The binding site on this DUF995 domain-containing protein from Hyphomicrobiales poses a mixed chemical problem. Aromatic and aliphatic side chains lie among arginines and acidic residues, so a binder has to cover nonpolar surface while accommodating charges of both signs.

Target sequence: MSMLQKMFLAVVLTGGIATAASAAGTNEPAGIETAKPMSSAEIYRLYNQNSWMWKAGAGYFSAKARRFTAWSRENGSPSFGTGRWFITETGKLCFNADWHAKTGTATAITCFSHRKKGGLIYQKREPDGEWYVFKSAPAQATDEFAKLRRGDYVRSQLGGIEMSVSKTR

The starting design is a minibinder of 84 residues: MEKLEKITEEENKELEKIIEELIKKGKIVESKEELKELYRILKKQGGGVFPLKDGKIVDLSANKIKEILDNNITTLDLEKFVVE

Co-folded model of the target and the binder:
């Protein structure tokens, strides 16, 4: 994999969880051992018709045909993704998308596991991410959960991003 | 994610078409060919979650579809797959 492909995949795929490092000595947050997998219905309701916001971008989980769209301008590098999202029978939220940048196009499946305990939600990026508290009890403005917003925060950005990605010098 | 396979846009369209037809027919399937196609695609994704028009959510397990096919059952009732 070229260095440019690594940068492209890292930028787009890590935008949703970059700030959620675990501080536990075993890299596991307190309570994870007794947390139960979130149900597929709970995961669906968490993401459906919401955008997952990050510093310079967003991903949108449409109810229409499970479409997924995303945009990013991390470090001034425009990229966008289109594809579909789905929930596995093992309780993972996934999206399979084609990602477009000036350097090329790549297809990737990105998945996140979710567990709950009371009002707490824990999340882990698959396959080798670490568990962290996605939603505190009570919820905090600093939670990754607070970056889920109702509505499509991607559509208005796609026209400009697509032009920027295809721009030639 | 070694067990998940990428499905094509054509496969995504076929999946959505099958699901739309199931919803229109009142959540009952009597087509073995549609069940086979549904299984083939869902196996690649490890299952699938779909909304119904009334707000209910169904969770279709590839393993459950395979069990139906293996027992020569040709009827699928989506109400039996509704979750919470």
């Amino acid at each position: 994999m070229s260095m440019l492909q690594k940068m492209f995949l890292a930028v787009v795929l890590t935008g949703g969880i970059a700030t959620a490092a675990s501080a536990a000595g075993t890299n596991e947050p307190a309570g994870i051992e007794t947390a139960k997998p979130m149900s597929s219905a709970e995961i669906y309701r968490l993401y459906n018709q919401n955008s997952w916001m990050w510093k310079a971008g967003a991903g949108y989980f449409s109810a229409k045909a499970r479409r997924f769209t995303a945009w990013s301008r991390e470090n001034g590098s425009p990229s966008f993704g289109t594809g579909r999202w789905f929930i596995t029978e093992t309780g993972k939220l996934c999206f399979n998308a084609d990602w477009h940048a000036k350097t090329g196009t790549a297809t990737a499946i990105t998945c996140f596991s979710h567990r709950k305990k009371g009002g707490l939600i824990y999340q882990k990026r698959e396959p080798d991410g670490e568990w962290y508290v996605f939603k505190s009890a009570p919820a905090q403005a600093t939670d990754e959960f607070a970056k889920l917003r109702r509505g499509d925060y991607v559509r208005s950005q796609l026209g400009g991003i697509e032009m920027s990605v295809s721009k030639t010098r | 994610m070694e067990k998940l396979e990428k499905i094509t846009e054509e496969e995504n369209k076929e999946l959505e078409k099958i699901i739309e037809e199931l919803i229109k027919k009142g959540k009952i399937v009597e087509s073995k060919e549609e069940l086979k196609e549904l299984y083939r695609i869902l196996k690649k994704q490890g299952g699938g979650v779909f909304p119904l028009k009334d707000g209910k959510i169904v969770d279709l397990s590839a393993n459950k579809i395979k069990e139906i096919l293996d027992n020569n059952i040709t009827t699928l009732d989506l109400e039996k797959f509704v979750v919470e």

All structures and outcomes here come from computational prediction and assessment of the interface, not from measurement. Each variant is made from, and compared with, the best design so far, called the template.

With p.Glu16Tyr, in the binder's first helix, computed binding goes down sharply. In the template, Glu16 rests against target Ala65 and forms a salt bridge with target Arg66. Tyrosine removes that charge and adds a bulky ring, either of which could be costly. The variant cannot be placed reliably on the target, so this explanation rests on the old contacts alone.

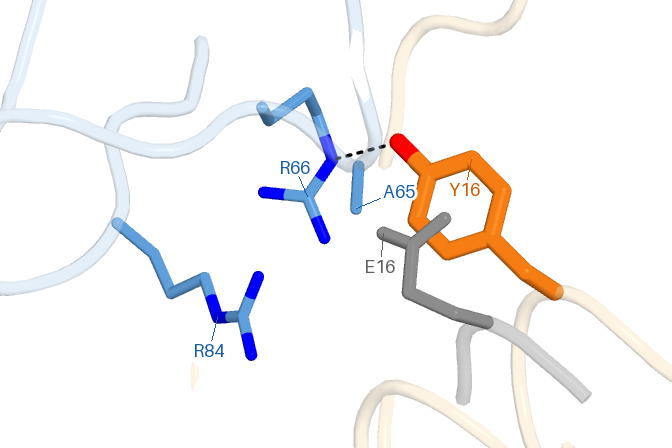
The p.Glu16Tyr mutation, with the old side chain in gray, the new one in orange, and target Ala65, Arg66 and Arg84 in blue. Only one of the repeated predictions is pictured each time, with dashes for its possible hydrogen bonds; only those that persist from model to model count as bonds in the text.

The mutation p.Glu34Lys reverses a charge in the binder's second helix, and computed binding goes up. Neither side chain makes a consistent contact with the target, so local contacts do not explain the gain. Elsewhere, binder Glu2 gains a salt bridge with target Lys92 and binder Asn63 a backbone hydrogen bond to target Glu89, while contacts with target Ser40 and Ala41 are lost. This variant becomes the template.

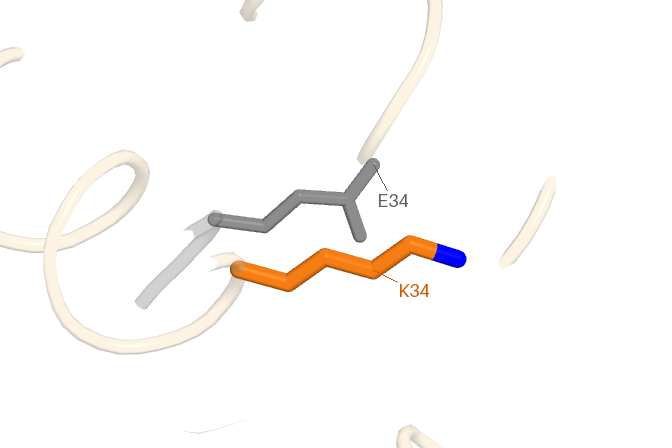
The p.Glu34Lys mutation, with no target residue near enough to be drawn.

Pairing p.Asn12Glu in the first helix with p.Ile57Thr in the third strand sends computed binding far down. Binder Asn12 hydrogen-bonds to target Arg66 and lies against Arg84, while binder Ile57 covers target Ala41 and Tyr44. Glutamate might seem suited to the arginines, but the smaller, more polar threonine probably gives up nonpolar packing. No dependable bound arrangement emerges, and neither mutation can be blamed alone.

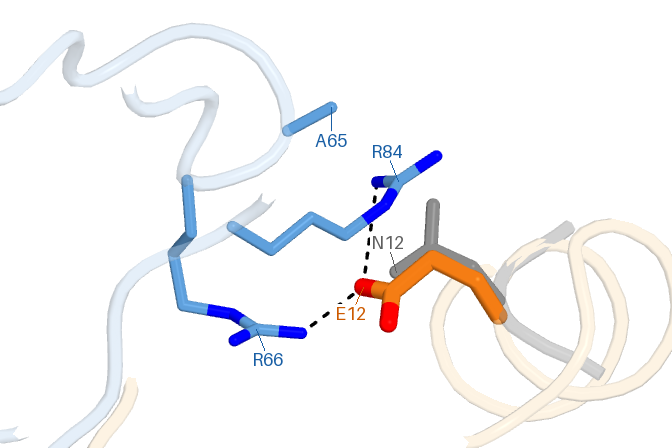
The p.Asn12Glu mutation beside target Ala65, Arg66 and Arg84.

For p.Gly46Arg, in the loop after the binder's second helix, computed binding goes down. The backbone hydrogen bond to target Glu89 survives, but the arginine gains no salt bridge with that acid. Binder Glu2 loses its contacts with target Thr90 and Lys92, and binder Lys6 leaves target Asn96, although binder Asp59 regains its hydrogen bond to target Ser40. A large side chain in place of glycine may shift how the binder sits.

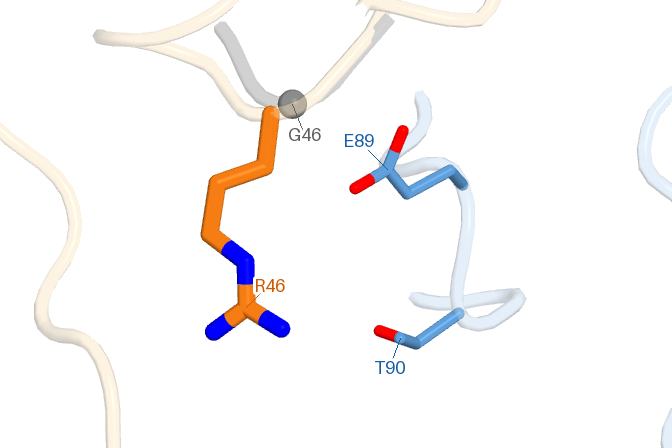
The p.Gly46Arg mutation with target Glu89 and Thr90.

A variant combining p.Glu9Tyr in the first helix and p.Gly47Asp in the second strand takes computed binding steeply down. In the template, binder Glu9 forms salt bridges with target Arg67 and Arg84, and binder Gly47 just grazes target Ile87 and Glu89. The variant's placement is uncertain. It may suffer from losing the salt bridges, from crowding an acid against target Glu89, or from both.

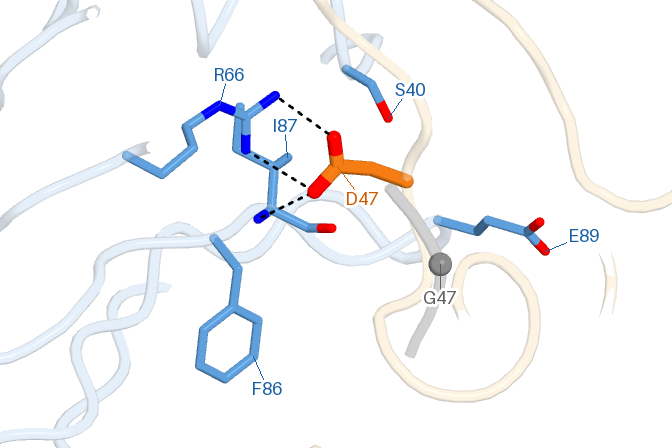
The p.Gly47Asp mutation among target Ser40, Arg66, Phe86, Ile87 and Glu89.

When p.Gly48Leu and p.Leu52Ala enter the second strand together, computed binding goes up. Binder Gly48 only brushes target Ile87, whereas leucine lies against target Arg66, whose long side chain offers nonpolar surface as well as charge. Binder position 52 has no lasting target contact before or after. Binder Ile57, Asp59 and Val83 also pick up contacts with target Arg45, Ser40 and Ala41, respectively, while some polar contacts elsewhere disappear. The leucine packing is a plausible cause, though it is not isolated. Both mutations are carried forward.

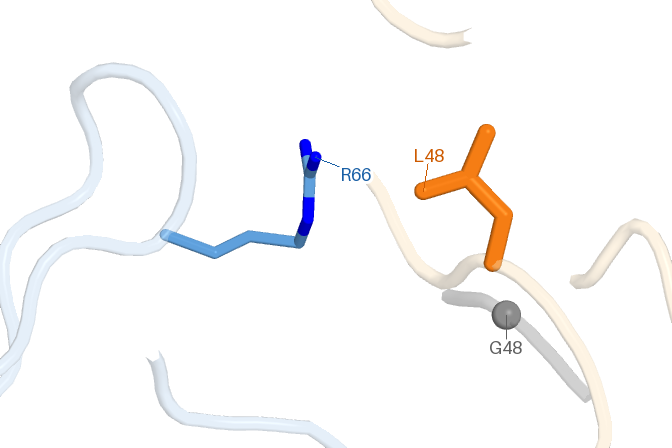
The p.Gly48Leu mutation next to target Arg66.

In the same strand, p.Leu48Lys with p.Val49Glu brings computed binding down by a wide margin. The template sets Leu48 against target Arg66, and Val49 against target Tyr44 and Ile87. Lysine would bring a positive charge to the arginine, and glutamate would put a carboxylate on a hydrophobic patch. Either could be damaging, but the prediction offers no trustworthy complex in which to tell them apart.

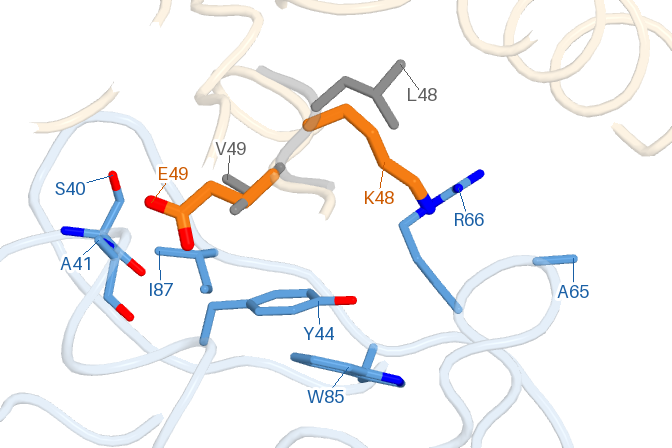
The p.Val49Glu and p.Leu48Lys variant laid onto the template's pose, with target Ser40, Ala41, Tyr44, Ala65, Arg66, Trp85 and Ile87.

With p.Asn63Glu, in the binder's third helix, computed binding goes down. The neutral amide of asparagine touches target Glu89 and hydrogen-bonds to it, whereas glutamate places a negative charge beside that acid. Repulsion is the likely cost, and gains elsewhere, including a salt bridge from binder Glu16 to target Arg84, do not make up for it.

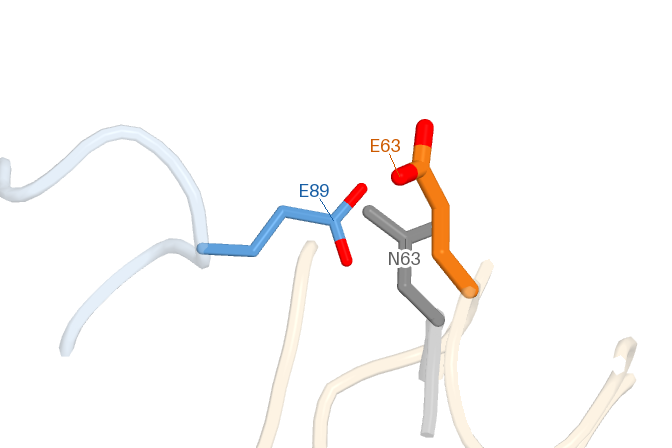
The p.Asn63Glu mutation beside target Glu89.

Near the binder's C terminus, p.Val83Phe drives computed binding a long way down. Valine sits against target Ala41, but phenylalanine makes only glancing contact with Ala41 and Arg45. Binder Glu84 gains a backbone hydrogen bond to target Arg45. The ring may be too large to settle where valine does, though these modest changes hardly explain the size of the drop.

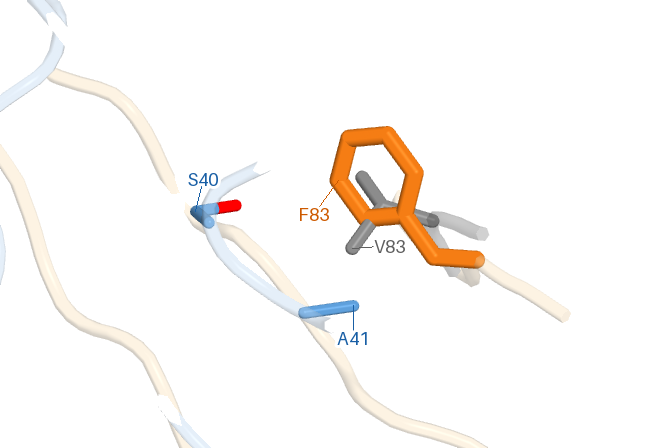
The p.Val83Phe mutation with target Ser40 and Ala41.

Together, p.Glu9Gln in the first helix and p.Asp59Ser in the third strand move computed binding down. The salt bridge from binder position 9 to target Arg84 fades to a marginal contact, as does the hydrogen bond from binder position 59 to target Ser40. Binder Gly46 recovers its backbone hydrogen bond with target Glu89, apparently too little to compensate. The share of each mutation is unknown.

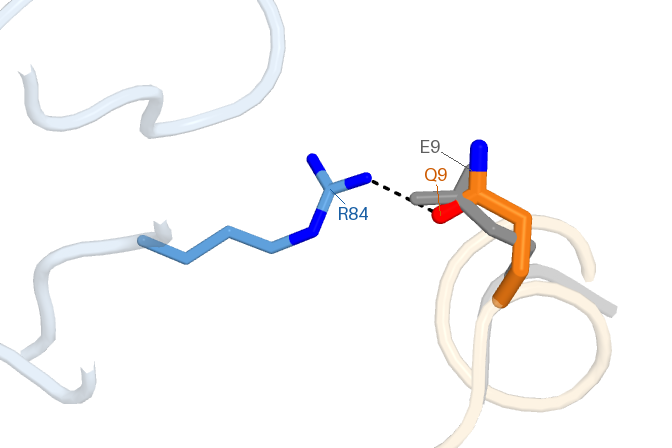
The p.Glu9Gln mutation next to target Arg84.

Combining p.Ile19Ala in the first helix with p.Asp59Phe leaves computed binding about level. Binder position 19 gives up only a faint contact with target Arg66. At binder position 59, the hydrogen bond to target Ser40 is exchanged for ring packing against Ser40 and Glu89. Binder Glu84 gains a salt bridge with target Arg45, while binder Ala62 and Asn63 lose contacts with target Glu89. The changes seem to cancel, and neither mutation is kept.

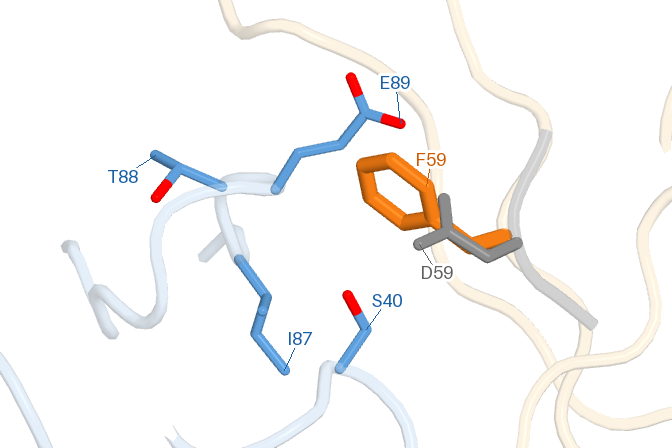
The p.Asp59Phe mutation among target Ser40, Ile87, Thr88 and Glu89.

In the binder's N-terminal loop, p.Leu4Met makes computed binding go down heavily. Both side chains lie on target Phe86, Thr88 and Ile109, so the local partners do not account for the loss. Branched leucine may fit this patch better than flexible methionine. Farther away, binder Ala62 and Asn63 lose contacts with target Glu89 and binder Val83 leaves target Ala41, which suggests a wider shift.

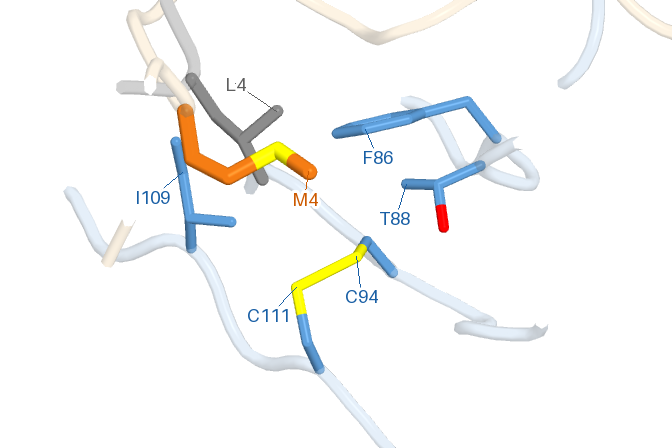
The p.Leu4Met mutation with target Phe86, Thr88, Cys94, Ile109 and Cys111.

With p.Glu5Lys in the N-terminal loop and p.Asp59Tyr in the third strand, computed binding goes up. Binder position 5 merely trades a light touch on target Asn96 for one on Ile109. Where binder Asp59 hydrogen-bonds to target Ser40, tyrosine packs against Ser40, Ile87 and Glu89 and hydrogen-bonds to the backbone of Ile87 and Glu89. Binder Val49 gains a backbone hydrogen bond to target Arg66, while binder Asn12, Pro51 and Ile57 give up some contact. The level result with phenylalanine suggests that the hydroxyl matters, but each ring arrives with a different second mutation, so this remains an inference. Both mutations join the template.

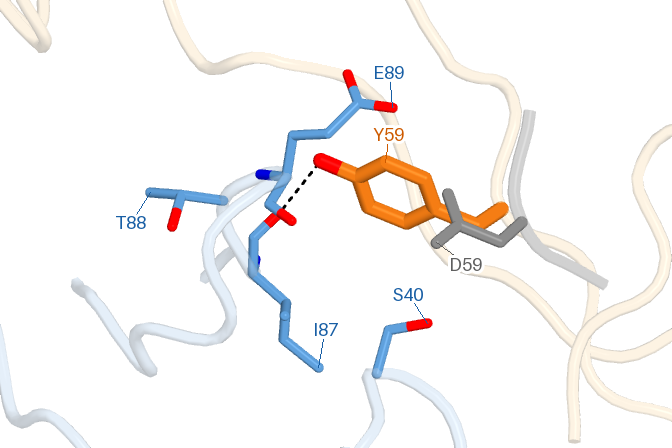
The p.Asp59Tyr mutation among target Ser40, Ile87, Thr88 and Glu89.

After p.Leu48Glu in the second strand, computed binding is essentially unchanged. Glutamate keeps the packing against target Arg66 and adds salt bridges with Arg66 and Arg84. Binder Ile7, Asn12 and Gln45 also gain contacts with that second arginine, but binder Glu9 loses its salt bridge to it, and binder Val83 leaves target Ala41. The new acid may largely be taking over an arginine that already has a partner. The template keeps leucine.

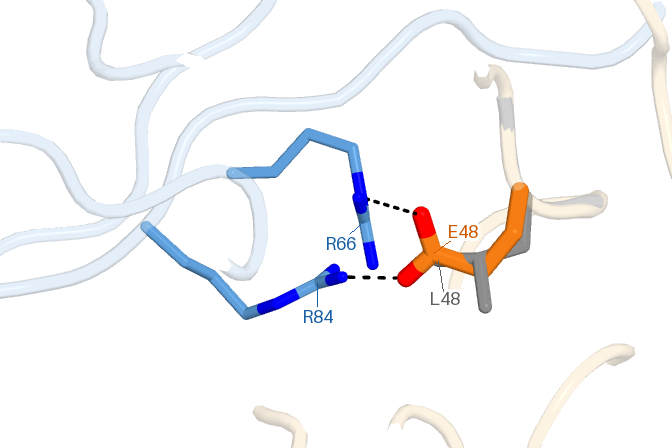
The p.Leu48Glu mutation with target Arg66 and Arg84.

On its own, p.Ile19Ala in the first helix holds computed binding about steady. Isoleucine only skims target Arg66, and alanine makes no regular target contact. That arginine gains a hydrogen bond from binder Asn12 and loses one to the backbone of binder Val49. Binder position 19 appears to contribute little to the interface, and the template stays as it is.

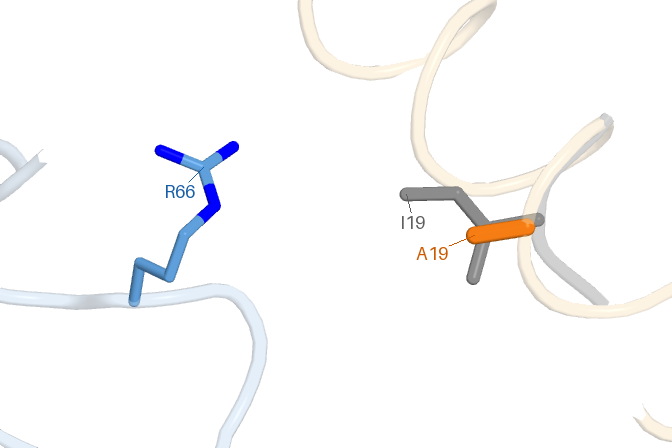
The p.Ile19Ala mutation near target Arg66.

The best design overall carries p.Glu5Lys, p.Glu34Lys, p.Gly48Leu, p.Leu52Ala and p.Asp59Tyr. Its computed binding is far above that of the starting design, and its interface is predicted with confidence.

Final sequence: MEKLKKITEEENKELEKIIEELIKKGKIVESKEKLKELYRILKKQGGLVFPAKDGKIVYLSANKIKEILDNNITTLDLEKFVVE

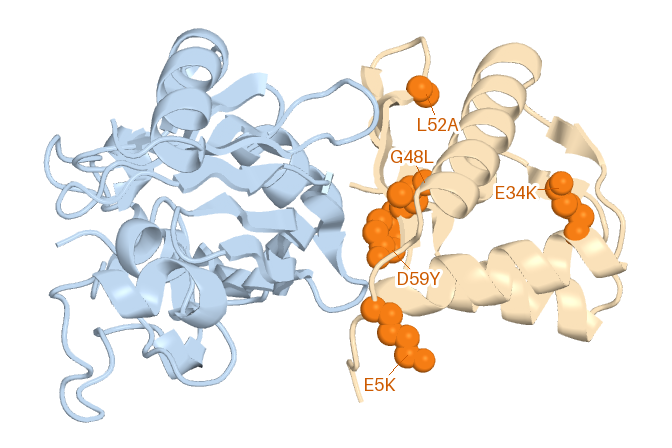
The whole final complex, with the target in pale blue, the binder in pale orange, and side chains that differ from the start as orange spheres.

The predictions favor a binder that covers the target's nonpolar patches with branched aliphatic side chains. Binder Leu4 lies on target Phe86, Thr88 and Ile109, binder Val49 on target Tyr44 and Ile87, binder Ile57 on target Ala41 and Tyr44, and binder Val83 on target Ala41. The evidence is most direct at binder positions 4 and 83, where even another hydrophobic residue lowers computed binding greatly.

Around these patches, the predictions favor acids at binder positions 9 and 16, facing target Arg84 and Arg66 respectively, and either leucine or glutamate at binder position 48 against target Arg66. Near target Glu89 they favor neutral hydrogen-bonding groups, supplied by binder Ser61, Asn63 and Tyr59, with the tyrosine combining ring packing and bonds to the target backbone. On the binder, they argue against methionine at position 4, tyrosine at 16, arginine at 46, an acid at 63 and phenylalanine at 83. Paired mutations also warn, less conclusively, against removing the acid at 9 or placing an acid at 47 or 49, lysine at 48, or a small polar residue at 57.